Mutating a minibinder against a phage DUF7253 protein

The target was a DUF7253 domain-containing protein from an unclassified Caudoviricetes phage. Its binding site spanned strands, loops and a short helical stretch, mixing charged side chains with aromatic and aliphatic ones.

Target sequence: MGRFSGNIGFVETVEMSPGVFIPKVTERRCHGDIIARKVRLDSNGDSTNKDLTLSNDISIVADKFSKEHLGYMRYVVLHGLKWEIVSAVVEYPRIRLTLGGLYNG

Starting binder, a 93-residue minibinder: SERLVKAHQEKFKEVKDKDDDELSFFLQRVIDAIAKMVKDGKLTSKVMKKYFNLLSKLHKKAMESDDKEVRENFADTIGDFFEHQNLYEYLNQ

The binder met the target through its second and fourth helices, and each trial mutated the best design so far. All structures and binding outcomes here were predicted in silico, not measured.

In trial 1, the E22R variant was predicted to engage the target less strongly than the starting design. Binder E22, on helix 2, had formed a salt bridge with target R3. The variant could not be placed reliably, but swapping an acid for a base presumably turned attraction into repulsion.

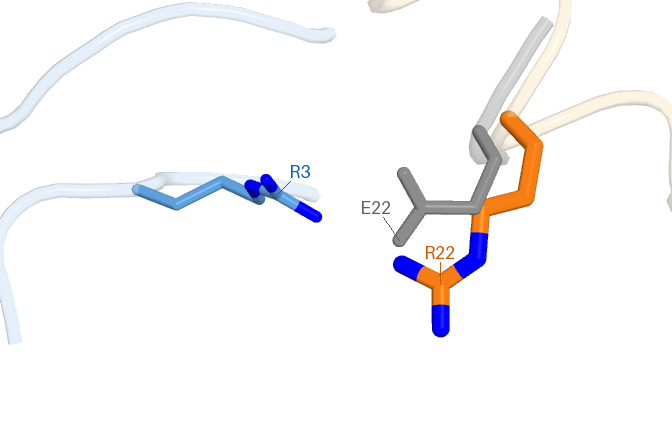
E22R beside target R3, with the old side chain gray, the new one orange and target residues blue. The close-ups each come from a single predicted structure, whose polar contacts are dashed; the discussion ignores those that don't recur across predictions.

In trial 2, F25I with D32Q left a weaker predicted binder. On helix 2, F25 had rested against target R3, F4 and H31, while D32 had paired with target R94. The new binding mode was uncertain, and losing either the broad ring or the charge could have been responsible.

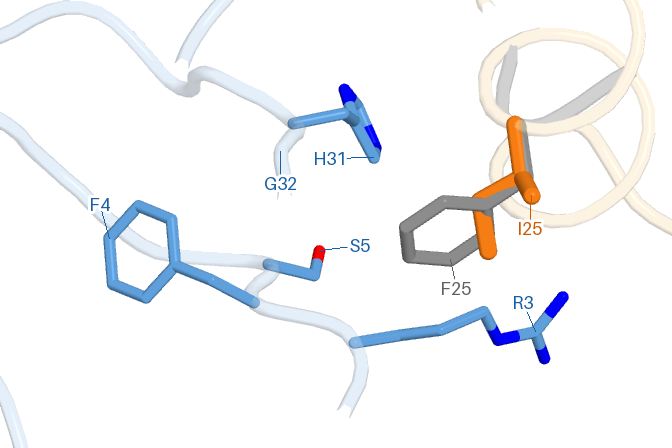
F25I, overlaid on the earlier pose, near target R3, F4 and H31.

In trial 3, the model suggested that D21K with N73L might make the binder less potent. Binder D21, on helix 2, had formed a salt bridge with target R29 and a hydrogen bond with target H31, whereas N73, on helix 4, only grazed target R28 and D63. No dependable pose emerged. Placing lysine near an arginine was the likelier problem, though it was not tested alone.

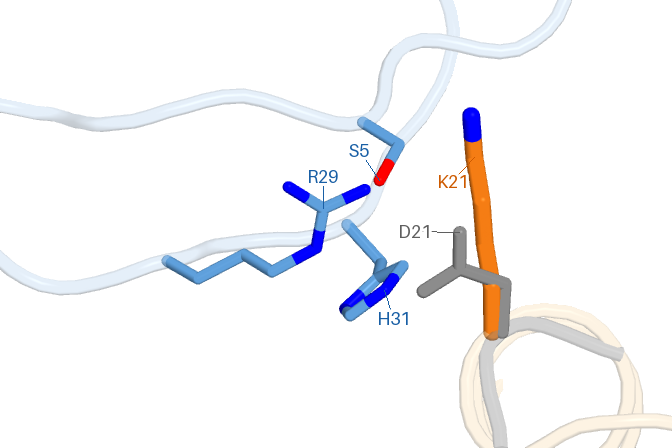
D21K, overlaid on the earlier pose, near target S5, R29 and H31.

Introduced in trial 4, I31F conserved the predicted affinity. The helix 2 isoleucine had touched target P93, and phenylalanine reached target V61 as well. Binder T77 and F81 also gained contacts, with target D63 and P93 respectively. This nonpolar patch apparently had room for a ring without rewarding it, so I31 stayed.

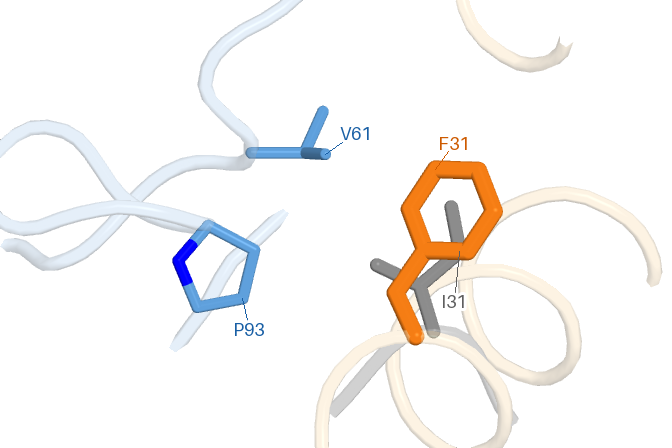
I31F beside target V61 and P93.

In trial 5, F25L with E69G probably lowered affinity, according to the model. Leucine removed the ring lying against target R3, F4 and H31. Glycine removed a helix 4 side chain that had hydrogen-bonded to the backbone of target R29, and it also tends to destabilize helices. The pose was unreliable, and the two effects could not be separated.

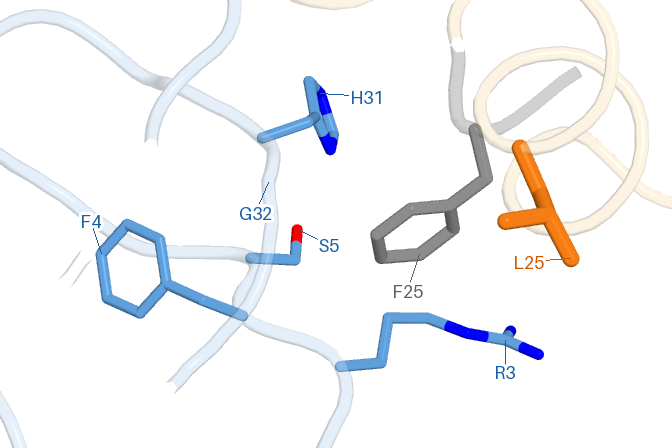
F25L near target R3, F4 and H31.

In trial 6, the binder carrying E22T compared unfavorably in computed binding with the starting design. Its placement was uncertain, but threonine is neutral and could not replace the salt bridge to target R3. Losing the acid thus seemed costly even without adding a positive charge.

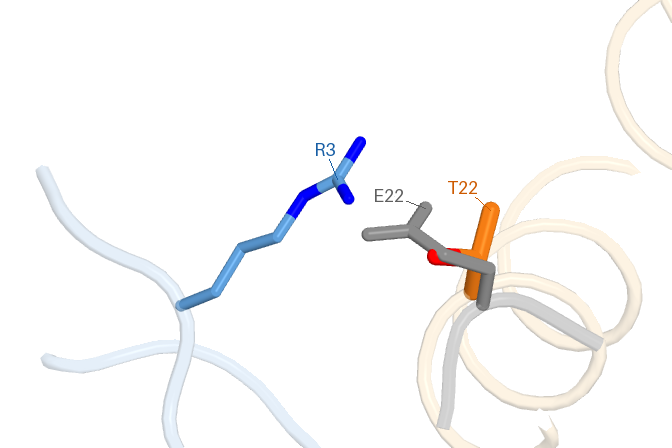
E22T beside target R3.

In trial 7, the E22K variant engaged the target less strongly in the prediction. It too lacked a trustworthy pose. Arginine, threonine and lysine had all fallen short, suggesting that target R3 called for a negatively charged partner.

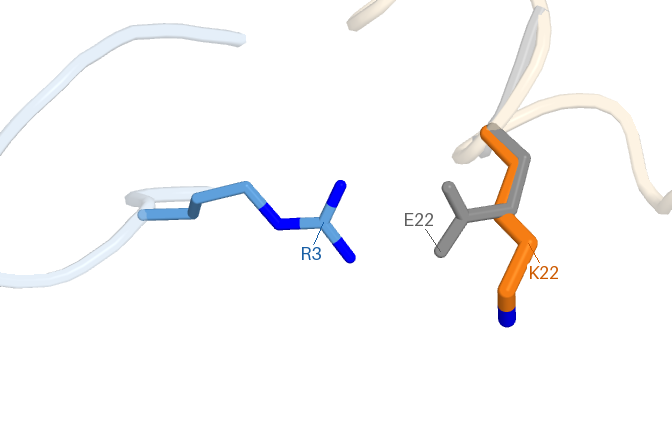
E22K, overlaid on the earlier pose, beside target R3.

In trial 8, S24A with H59L made a stronger predicted binder. Binder residue 24, on helix 2, lay against target H31 both as serine and as alanine, and residue 59, on helix 3, had no lasting target contact in either form. The contacts did not explain the gain, although both new residues favor helices. The pair was kept, giving a new best design so far.

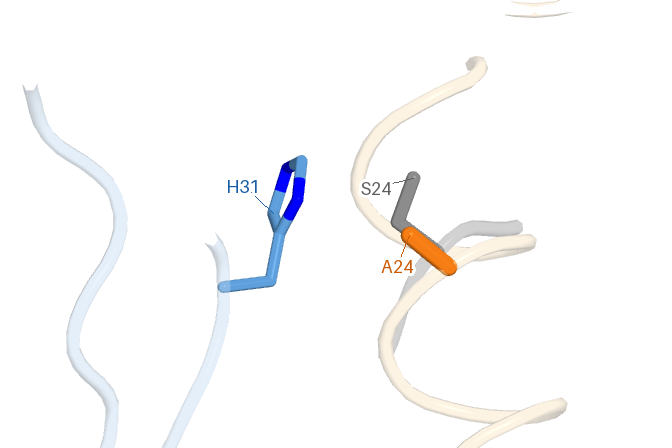
S24A beside target H31.

In trial 9, D21Y with R29A appeared, in the model, to make the binder far less potent. The mutations removed two helix 2 charges: binder D21 had paired with target R29, and binder R29 with target D33. No reliable pose was found, and the combined loss plausibly explained the large drop.

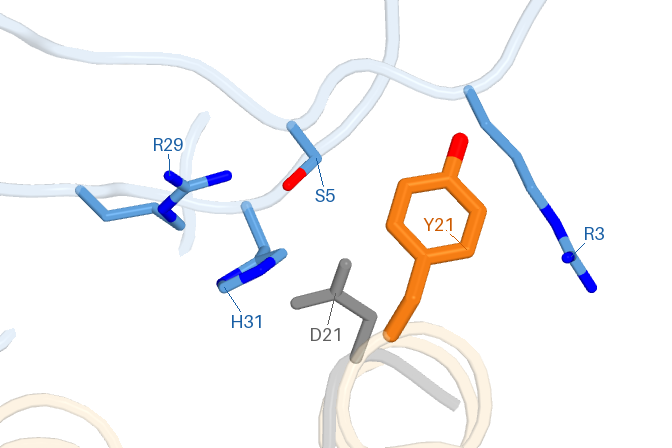
D21Y near target S5, R29 and H31.

Introduced in trial 10, D32T with D80Q compromised the predicted affinity. Binder residue 32 traded its salt bridge to target R94 for a hydrogen bond. On helix 4, residue 80 lost its salt bridge to target K67 and leaned on target K64 instead. Binder Q28 also shifted from target H31 toward D33 and R94, and binder I31 lost target P93 as F81 gained it. Neutral side chains seemed poor substitutes for acids on this basic surface, though neither mutation was isolated.

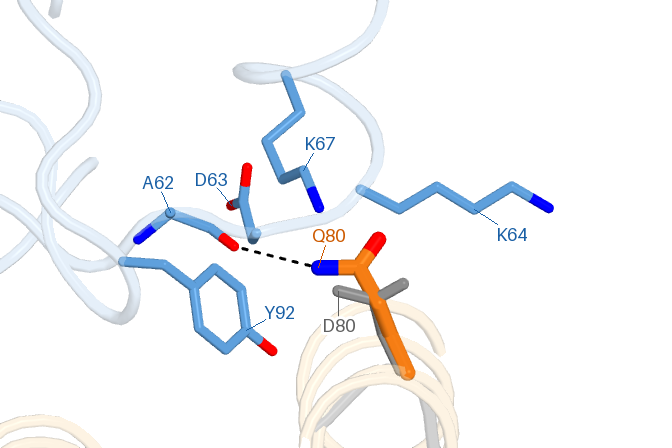
D80Q near target D63, K64 and K67.

In trial 11, Q28A probably boosted affinity by a large margin, per the model. The helix 2 glutamine had hydrogen-bonded to the backbone of target H31 and pressed against H31 and V61, while alanine merely brushed target V61 and R94. Lost contacts could not explain a gain. Perhaps glutamine had crowded the interface, or its hydrogen bond had not repaid the cost of burying a polar group. Q28A was carried forward.

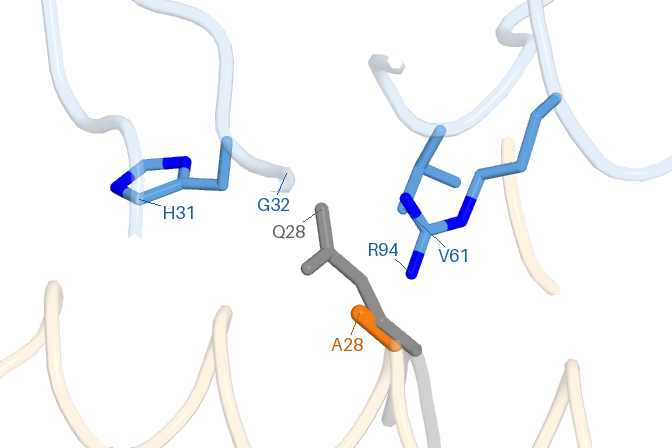
Q28A near target H31, V61 and R94.

In trial 12, the binder carrying L23K and F81L compared favorably in computed binding with the best design so far. Residue 23, on helix 2, made no sustained target contact before or after. On helix 4, F81 had touched target Y92 and P93 and made a backbone hydrogen bond with Y92; leucine kept only the packing against Y92. Binder D21 gained a hydrogen bond to target S5, hinting at a subtle reseating. Neither mutation could be credited alone, and both were kept.

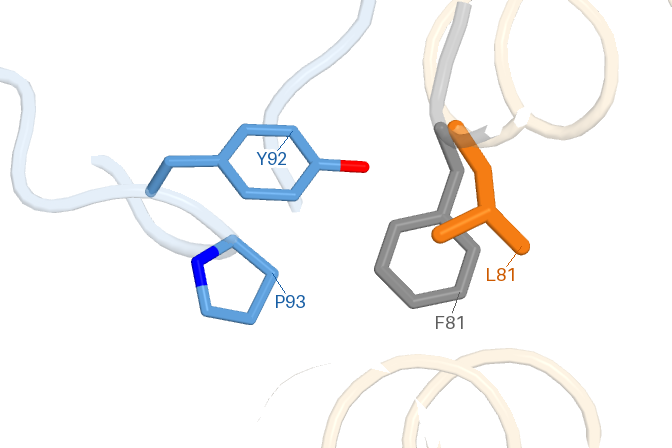
F81L beside target Y92 and P93.

In trial 13, the variant with D21E and H84V was predicted to engage the target about as strongly as the best design so far. Glutamate preserved the salt bridge to target R29 and the hydrogen bonds to target S5 and H31. Valine, on helix 4, still met target Y92, though binder D80 lost some packing against target K67. The interface chemistry was largely preserved, and the pair was not adopted.

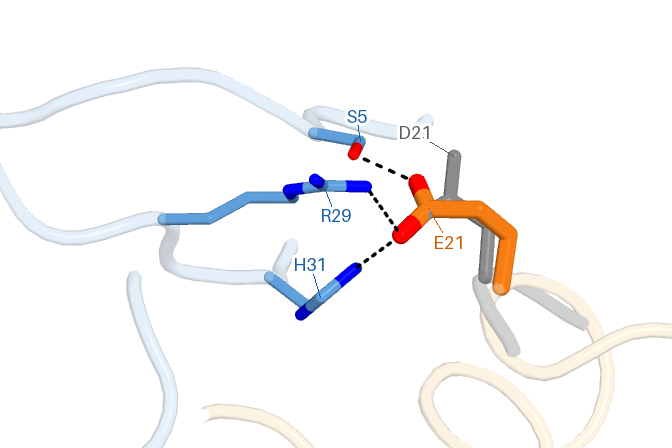
D21E beside target S5, R29 and H31.

In trial 14, R29V with D32N left a much weaker predicted binder. Binder R29 and D32 had formed complementary salt bridges with target D33 and R94, which neutral side chains could not reproduce. The variant had no well-defined pose, consistent with this charged cluster helping to position helix 2.

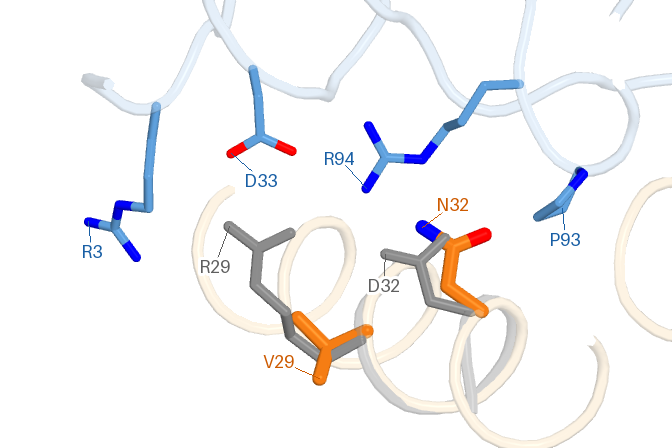
R29V and D32N, overlaid on the earlier pose, near target D33 and R94.

In trial 15, A24S seemed to leave the binder about equally potent in the model. The restored serine sat against target H31 just as alanine had. Either small residue apparently fitted, which cautioned against crediting trial 8 to S24A alone. A24 was retained.

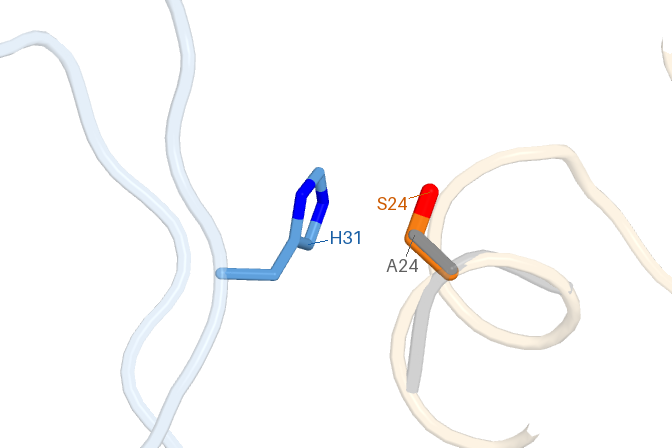
A24S beside target H31.

Introduced in trial 16, E22R with R29M reduced the predicted affinity. Binder R22 now sat close to the like-charged target R3, supporting the repulsion inferred earlier. Methionine at binder position 29 avoided the old proximity to target R94, but gave up the salt bridge to target D33 and found no stable contact. Since E22R had already fared worse alone, the share due to R29M was unclear.

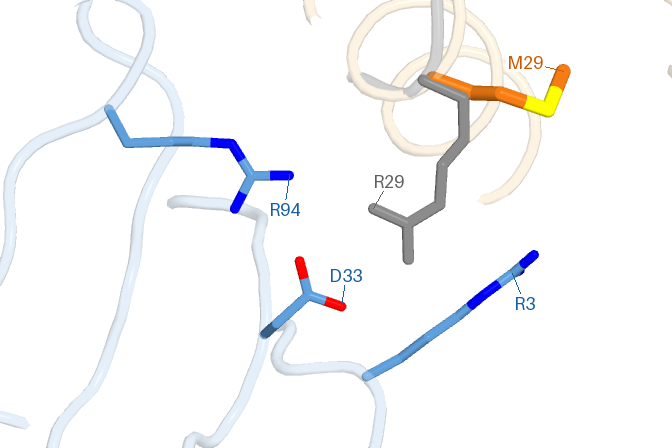
R29M near target R3, D33 and R94.

In trial 17, N73A probably did not alter affinity, according to the model. By then, binder N73 was hydrogen-bonding to target R28 and the backbone of target R29. Alanine lost these bonds, while binder D80 picked up contact with target D63. The bonds may have been worth little more than bonds to water. N73 stayed.

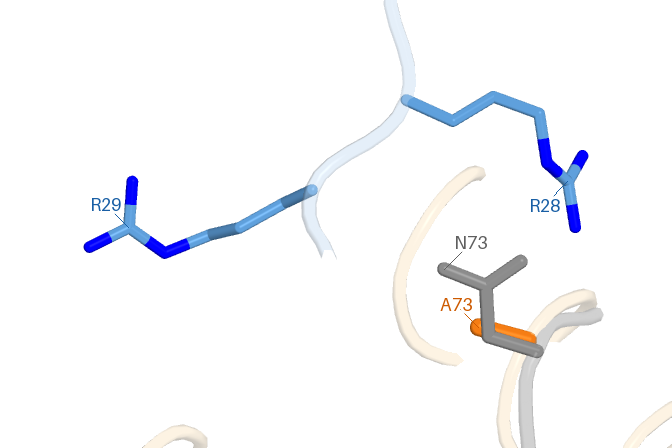
N73A near target R28 and R29.

In trial 18, the binder carrying E69D and E83D was computed to bind comparably to the best design so far. The shorter D69 no longer held the backbone of target R29, while D83, also on helix 4, turned a glancing contact with target K64 into a salt bridge. Binder D76 additionally paired with target R28, and binder D80 touched target D63. Gains and losses may have balanced, and the pair was not kept.

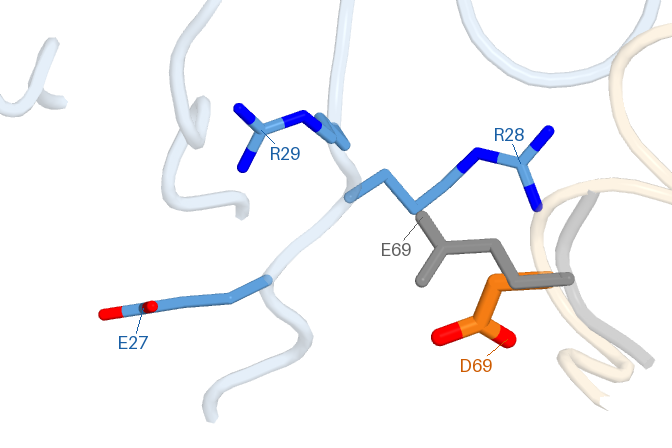
E69D near target E27, R28 and R29.

The overall best design came from trial 12 and carried L23K, S24A, Q28A, H59L and F81L. It was predicted to bind far better than the start, with a confidently modelled interface.

Final binder: SERLVKAHQEKFKEVKDKDDDEKAFFLARVIDAIAKMVKDGKLTSKVMKKYFNLLSKLLKKAMESDDKEVRENFADTIGDLFEHQNLYEYLNQ

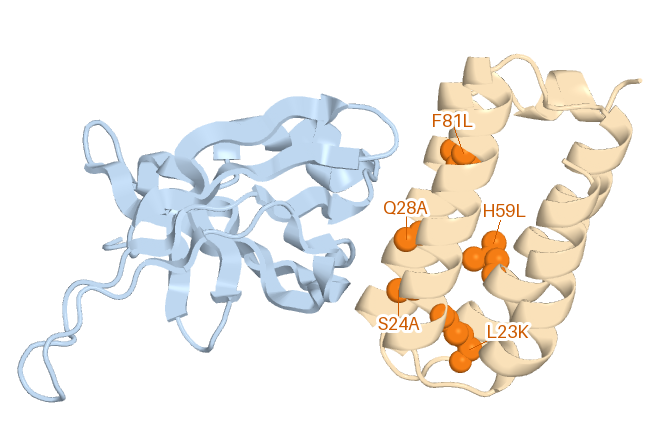
The final complex, with the target pale blue, the binder pale orange and side chains that differ from the start as orange spheres.

Against this target, the predictions favored a binder whose helix 2 matched the site's charges: acids at binder positions 21, 22 and 32 facing target R29, R3 and R94, and arginine at position 29 facing target D33. The evidence was clearest for E22, because the others were changed only in pairs. Paired trials also supported keeping binder F25 against target R3, F4 and H31, and binder D80 opposite target K67.

Elsewhere, the predictions favored alanine over glutamine at binder position 28, a small residue at 24, and nonpolar side chains at 31 and 81 against target P93 and Y92, with no evident reward for extra bulk. The hydrogen bonds from binder positions 69 and 73 appeared dispensable. The changes to avoid were neutralizing or reversing the paired charges, especially several at once, and adding bulk simply to make more contacts.